Student: Methionine turns up again and again at the binding site of this DUF3617 domain-containing protein from Gammaproteobacteria. The target reads: MRIVLITLSLLLPTTAQANPKLDMEPGKWQHSFSLQSAGGELEQAMAEMQKQLASMPAQQRQMMEAMLKQQGMSLSLDGGSIEVCLTAADIARGQTPQQDGCQQQLTEQGGRYLVSFQCTNPPSKGQGEFRLLNRKAYEGNLQVETSVKGKPQQMTMQQQGKWLGPCT

The starting minibinder reads: QEEQEELEEEFQEAFMNFMAEIVEIRRAFRRRGRLRRHRKGDKGDKGDKDDDDDDDPPHPEFFLVNDIAIALLRFLIRFLYLYDKLQD

Modelled complex:
Amino acid sequence: MRIVLITLSLLLPTTAQANPKLDMEPGKWQHSFSLQSAGGELEQAMAEMQKQLASMPAQQRQMMEAMLKQQGMSLSLDGGSIEVCLTAADIARGQTPQQDGCQQQLTEQGGRYLVSFQCTNPPSKGQGEFRLLNRKAYEGNLQVETSVKGKPQQMTMQQQGKWLGPCT
Amino acid sequence: QEEQEELEEEFQEAFMNFMAEIVEIRRAFRRRGRLRRHRKGDKGDKGDKDDDDDDDPPHPEFFLVNDIAIALLRFLIRFLYLYDKLQD
Repeated sequence: MRIVLITLSLLLPTTAQANPKLDMEPGKWQHSFSLQSAGGELEQAMAEMQKQLASMPAQQRQMMEAMLKQQGMSLSLDGGSIEVCLTAADIARGQTPQQDGCQQQLTEQGGRYLVSFQCTNPPSKGQGEFRLLNRKAYEGNLQVETSVKGKPQQMTMQQQGKWLGPCT
Repeated sequence: QEEQEELEEEFQEAFMNFMAEIVEIRRAFRRRGRLRRHRKGDKGDKGDKDDDDDDDPPHPEFFLVNDIAIALLRFLIRFLYLYDKLQD
């Protein structure tokens, strides 16, 4: 009596590609960022930063706006937001080049997207999550740790995305 | 005062570098996959397969937004360092 090794040909689970399609409406998106720290030092520095931005010469600001506009972007200095035009090809293309000295990871988990990053110079790391609310909106948050002169600093960044309409 | 003028100059330089960085992130995002895959095929003389390691990840806008957010955070951390230096 012979063993029959029925093959267990198993079914390698062909990894059904769990990469979900990115279900975002192409067009102009507004991405808003707000930052907070527990110690208040970041808020004081950010208030000084806003004064410096408000005093920037108009010619210099116009040149930067033109540079951004060439790439389909626009920055709102008052509102802490940037507008970006995303085509269907941009959304389908996916991965961006990483900044020098930074690594980031994105993992999708049940409709949430877990994000982490680690950078050098300045040393910093963060983790958080993003969630698509629908094709035209997302929200997210990021917890960031860094060190300034040996003192740890912790920050939270809240992020929101909103589709504004077609590009141009 | 000299300290105030120095801070203003260093801030403007850091901010211009930040703006250039986000422009470059967006610019590279728009064309990166095409360039890397085609150049890799050119160099290896074999680019007709998915030996390109660039899969389109499922959420490319989150990567772009994260790259911009990280650039913003690095700028703010650098500015915080400049601000703290002024207190010396």

Tutor: Its first and third helices supply most of the interface. All structures and outcomes here are computed rather than measured, so real binding may differ. Replaced residues are the binder's; the partners they touch are the target's.

Student: Take Asp55→Arg + Ile68→Leu. Loop residue Asp55 grazes Gln95, and Ile68, in the third helix, rests on Ile82. Does the complex strengthen or weaken?

Tutor: It is predicted to strengthen, making this the incumbent. Arg55 has no lasting partner, while Leu68 brushes Phe33, Ile82 and Val84. Leucine may fit that greasy patch better, but neither replacement is isolated.

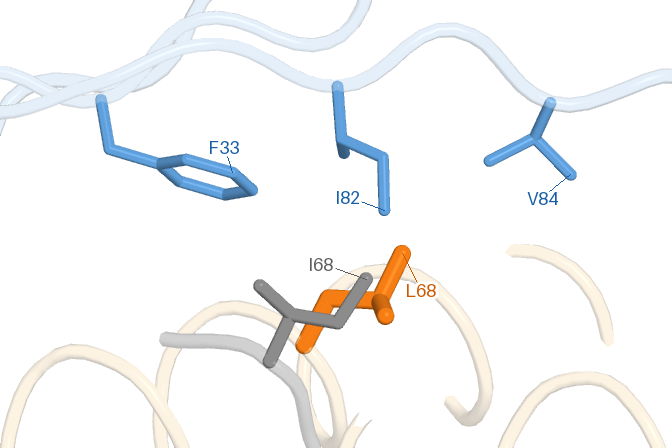
Ile68→Leu beside Phe33, Ile82 and Val84, with the old side chain gray, the new orange and target residues blue. The close-ups each come from a single predicted structure, whose polar contacts are dashed; the text goes by what most predictions agree on, which may be fewer bonds.

Student: First-helix Gln12 skims Gln60, and loop residue His59 skims Lys21 and Leu22. How does Gln12→Tyr + His59→Arg change binding?

Tutor: It erodes predicted binding. Tyr12 meets Gln60, Met63 and Met64, and Arg59 hydrogen-bonds to Thr96's backbone. The binder's Phe29 and Asp67 lose hold of Thr96, so arginine may be displacing useful contacts.

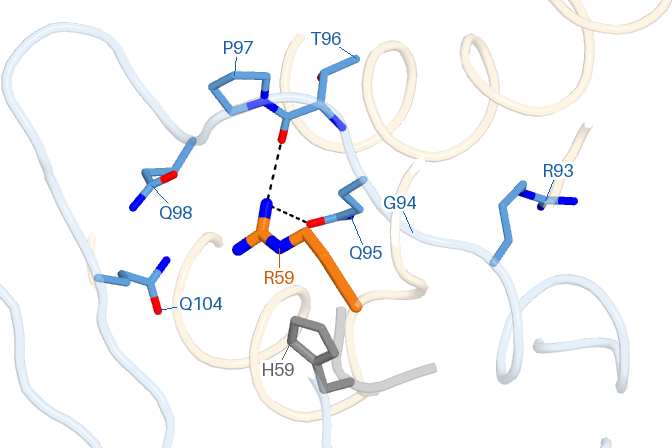
His59→Arg near Gly94, Gln95 and Thr96, with the old binder laid onto the new pose.

Student: In the third helix, Glu61 touches Met24; Phe62 touches Tyr113, Phe130, Leu132 and Tyr138; Leu68 brushes its patch. True or false: Glu61→Pro + Phe62→Lys + Leu68→Arg binds less well than the incumbent.

Tutor: True, far less well in the model. The pose shifts: Pro61 meets Leu106, Arg68 meets Ile82, and Lys62 leaves the aromatic cluster. Charges probably suit these hydrophobic surfaces poorly, and proline may strain the helix.

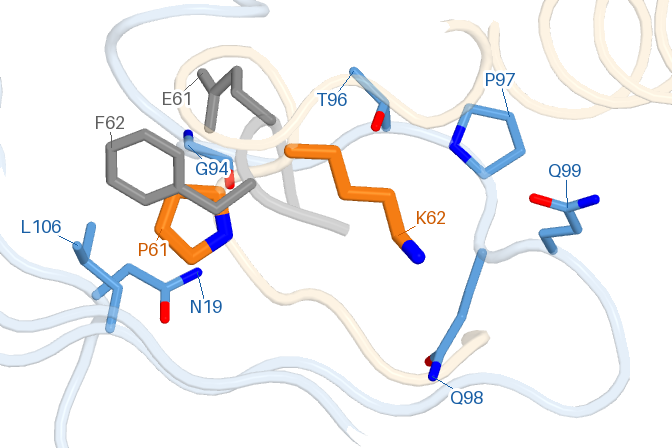
Phe62→Lys and Glu61→Pro near Gly94, Thr96 and Leu106, with the old binder laid onto the new pose.

Student: Besides His59's light contacts, third-helix Asn66 hydrogen-bonds to Gln104, and Leu76 touches Leu35 and Met46. Is the complex stronger or weaker with His59→Tyr + Asn66→Gln + Leu76→Val?

Tutor: Neither, by prediction, so the incumbent stays. Tyr59 gains packing and a hydrogen bond to Glu108, Gln66 bonds to Gln159 instead, and the shorter Val76 loses Met46. Gains and losses may cancel.

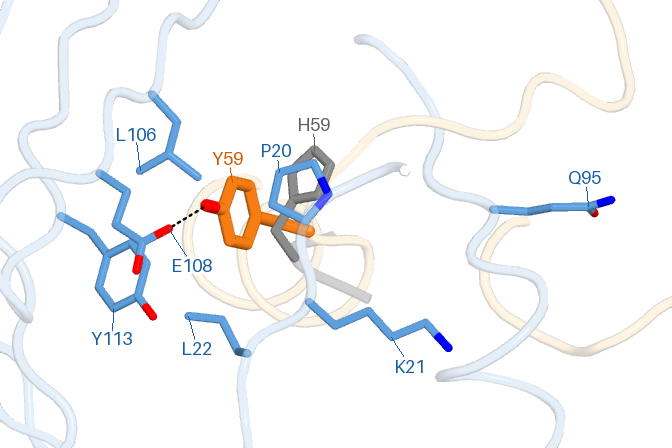
His59→Tyr among Pro20, Leu22, Leu106, Glu108 and Tyr113.

Student: First-helix Phe18 only grazes Leu75. What does Phe18→Val do to binding?

Tutor: It erodes predicted binding severely; the model cannot place the binder reliably. So light a contact doesn't explain that. Perhaps the ring supports the binder's own fold.

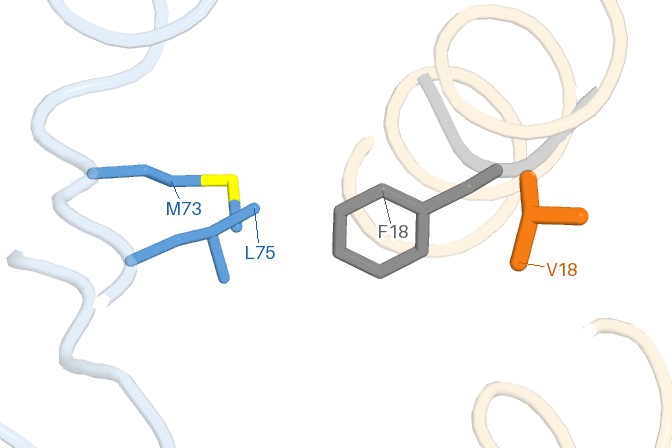
Phe18→Val near Met73 and Leu75, with the variant laid onto the earlier design's pose.

Student: In the third helix, Leu64 lies against Leu86 and Thr96, and Ile70 against Gln99 and Phe117. True or false: Leu64→Val + Ile70→Met falls below the incumbent.

Tutor: True, it is expected to bind less well. Val64 just reaches Val84, and Met70 keeps only Phe117. Thinner packing is a plausible cause.

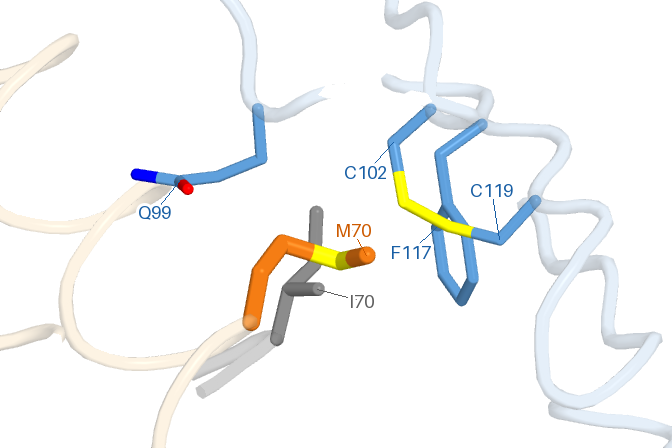
Ile70→Met near Gln99 and Phe117.

Student: Gln4 and Glu8, early in the first helix, both brush Gln52. Does Gln4→Leu + Glu8→Met strengthen or weaken the complex?

Tutor: It does neither in the model. Both settle against Gln52, but hydrophobic chains probably gain little on that polar edge.

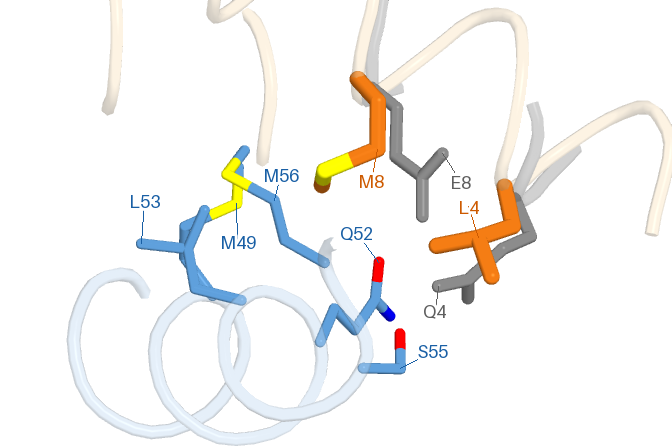
Glu8→Met and Gln4→Leu around Gln52.

Student: First-helix Phe29 touches Leu86, Asp90 and Thr96; loop residue Pro58 skims Lys21; third-helix Phe79 covers Ala45 and Met49. How does Phe29→Tyr + Pro58→Leu + Phe79→Ala affect binding?

Tutor: Predicted binding drops. Leu58 finds Leu22, but Tyr29 keeps only Thr96 and Ala79 scarcely reaches Ala45. Lost packing at either ring position could be responsible.

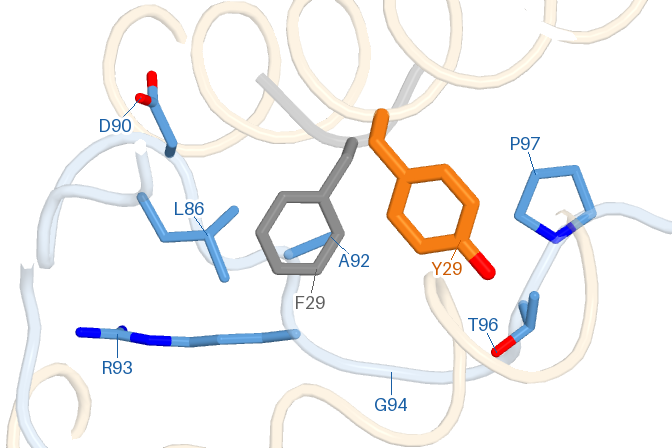
Phe29→Tyr near Leu86, Asp90 and Thr96.

Student: First-helix Ala28 touches Pro97. In the third helix, Phe63 touches Gln104 and Leu106, and Ala69 touches Phe33. True or false: Ala28→Pro + Phe63→Tyr + Ala69→Ser binds less well than the incumbent.

Tutor: True, as modelled. Ser69 hydrogen-bonds to Gln159, but Pro28 and Tyr63 make only glancing contacts. Proline may distort the helix, and the added hydroxyls may suit hydrophobic neighbours poorly.

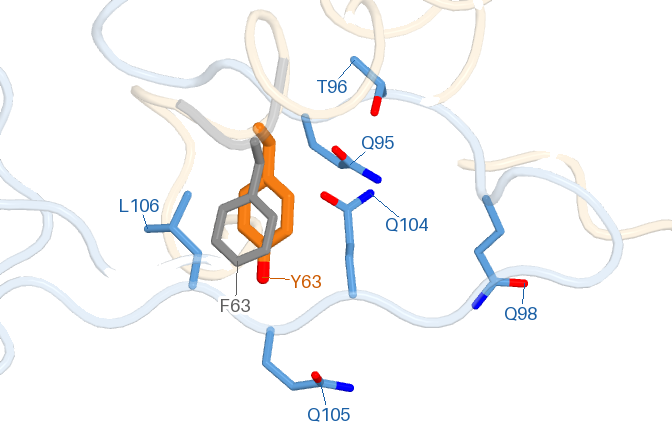
Phe63→Tyr near Gln95, Gln104 and Leu106.

Student: Loop residue Pro57 grazes Ala92, and Pro60 starts the third helix against Gly94. Stronger or weaker with Pro57→Arg + Pro60→Asp?

Tutor: Weaker, the model predicts. Arg57 brushes Gly94, while Asp60 meets Arg93 and bonds to Gly94's backbone. The binder's Phe29 and Asp67 again lose Thr96; the rigid prolines may help position this region.

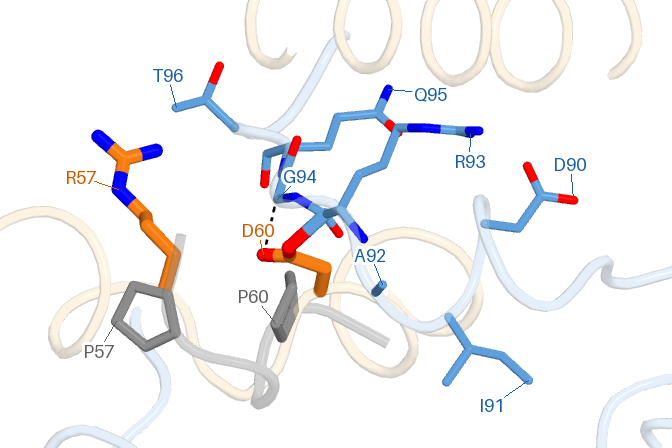
Pro60→Asp and Pro57→Arg near Ala92, Arg93 and Gly94.

Student: First-helix Met16 lacks a stable partner, Phe62 sits in its aromatic cluster, and Asn66 touches Gln104 and Val115. What does Met16→Phe + Phe62→Met + Asn66→Arg do to binding?

Tutor: It boosts predicted binding and becomes the incumbent. Phe16 reaches Met64, Met62 keeps the cluster contacts, and Arg66 stretches along Gln104, Leu106 and Val115. Broader packing may help, though the credit can't be divided.

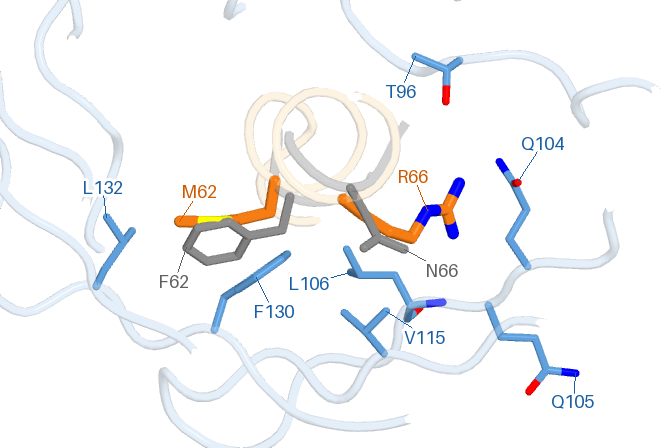
Phe62→Met and Asn66→Arg among Gln104, Leu106, Val115, Phe130 and Leu132.

Student: First-helix Glu24 has no lasting target contact. True or false: Glu24→Ala loses ground to the incumbent.

Tutor: False; it is predicted to bind about as well. Alanine has no partner either, which probably explains the indifference. The incumbent keeps Glu24.

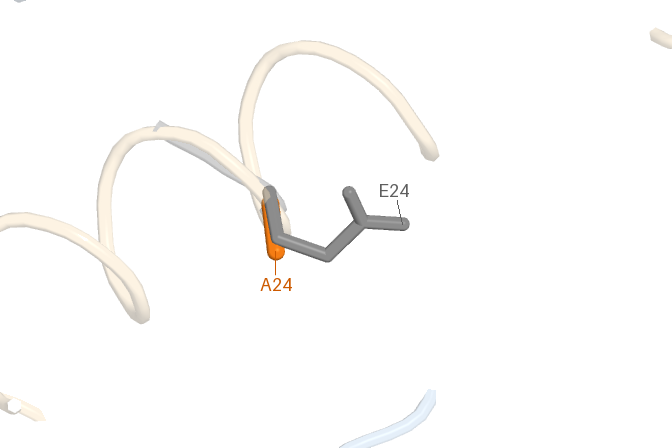
Glu24→Ala, with no target residue close enough to draw.

Student: Ala69 rests on Phe33. Does Ala69→Gly alone strengthen or weaken the complex?

Tutor: It strengthens the modelled complex and is carried forward. Gly69 lightly touches Phe33, Leu142, Met157 and Gln159, and the binder's Val65 gains a backbone hydrogen bond to Gln159. Losing the methyl may let the helix nestle against the strands, despite glycine's usual cost to helix stability.

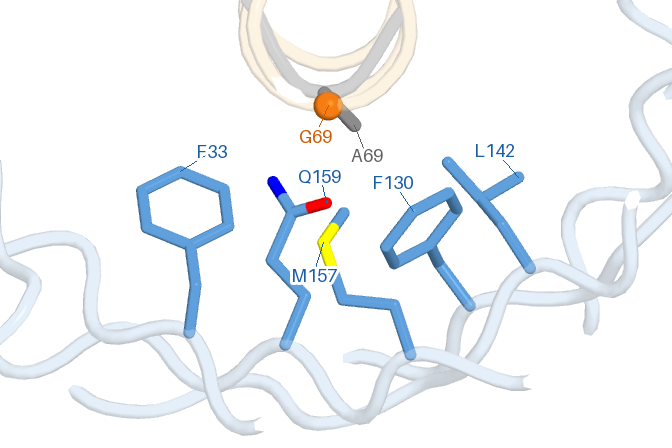
Ala69→Gly facing Phe33, Leu142, Met157 and Gln159.

Student: Pro58 now skims Glu108, and Leu64 touches Leu86. How does Pro58→Leu + Leu64→Phe change binding?

Tutor: Predicted binding stays about the same, so neither is kept. Leu58 leans on Glu108, and Phe64 spans Val84 and Leu86. There seems to be room for a ring, with little reward.

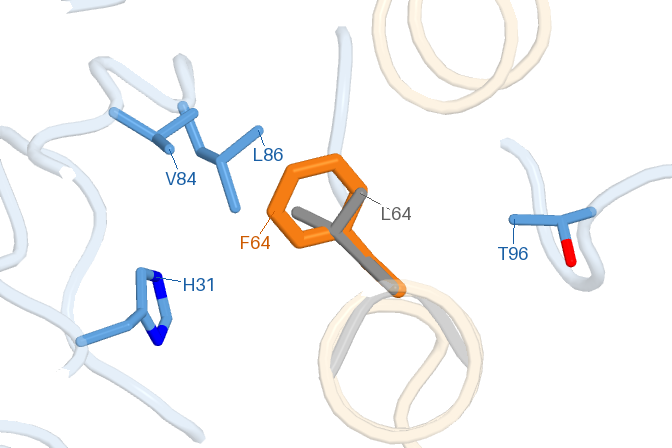
Leu64→Phe beside Val84 and Leu86.

Student: Glu61 bonds to Met24's backbone, close to Asp23. Along the same helix, Leu73 touches Leu142, Val144 and Met157, and Phe79 touches Ala45, Glu48 and Met49. True or false: Glu61→Leu + Leu73→Met + Phe79→Leu binds less well than the incumbent.

Tutor: False; it is predicted to bind better and takes over. Leu61 rests on Met24, Met73 on Val144, Met155 and Met157, and Leu79 on Met49. Removing the repulsion from Asp23 may help, as may methionine's flexible fit, but neither is tested alone.

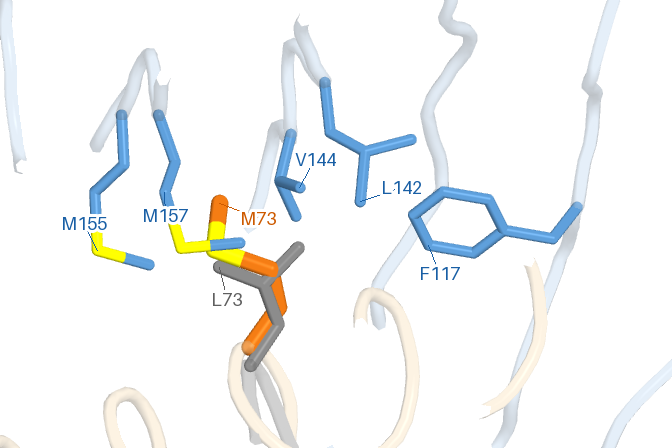
Leu73→Met among Leu142, Val144, Met155 and Met157.

Student: Phe29 now covers Leu86, Asp90 and Gly94 through Thr96, and Leu64 still touches Leu86. Does Phe29→Arg + Leu64→Phe strengthen or weaken the complex?

Tutor: It weakens the predicted complex. Phe64 meets His31, Val84 and Leu86, but Arg29 merely grazes Pro97. Since Phe64 was tolerated in an earlier variant, losing the ring at 29 is the likelier cause.

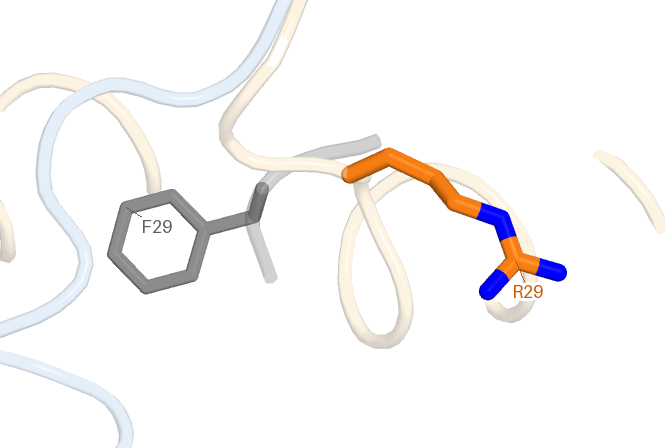
Phe29→Arg, with the old binder laid onto the new pose and no target residue close enough to draw.

Student: Which design is best overall?

Tutor: The incumbent carrying Met16→Phe + Asp55→Arg + Glu61→Leu + Phe62→Met + Asn66→Arg + Ile68→Leu + Ala69→Gly + Leu73→Met + Phe79→Leu. It is predicted to bind far better than the start, with a confidently modelled interface: QEEQEELEEEFQEAFFNFMAEIVEIRRAFRRRGRLRRHRKGDKGDKGDKDDDDDRDPPHPLMFLVRDLGIALMRFLIRLLYLYDKLQD

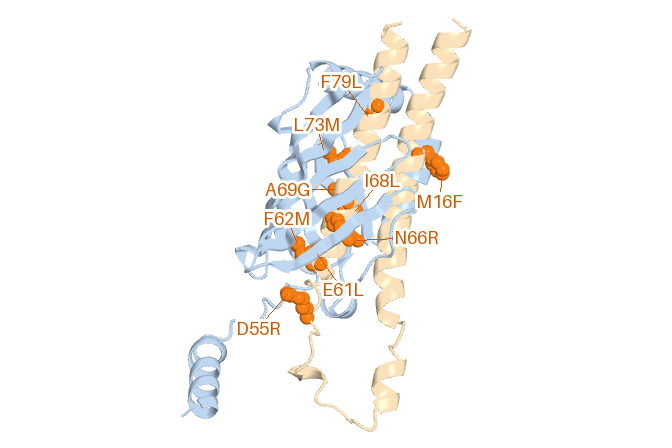
The final complex, with the target pale blue, the binder pale orange and side chains that differ from the start as orange spheres.

Student: So what does this target want from a binder?

Tutor: The predictions favor broad hydrophobic coverage. In the binder's first helix, Phe11, Phe15, Phe16 and Met19 cover the target's methionine-rich helices, Phe29 lies across Leu86 and the Thr96 loop, and Phe18 matters despite little contact. The third helix does best with nonpolar chains at 61, 62, 64, 68, 73 and 79, and glycine at 69 facing the target's Phe33. Polar anchors complete the interface: binder Arg26 pairs with Asp90, Arg66 and Asp67 bond to Thr96, and Asp84 and Asp88 pair with Lys149.

The predictions discourage shrinking Phe18. With less certainty, because the replacements came in groups, they also discourage charges at 29, 62 or 68, new helix prolines, replacing both Pro57 and Pro60, and trimming 64 to valine or 79 to alanine.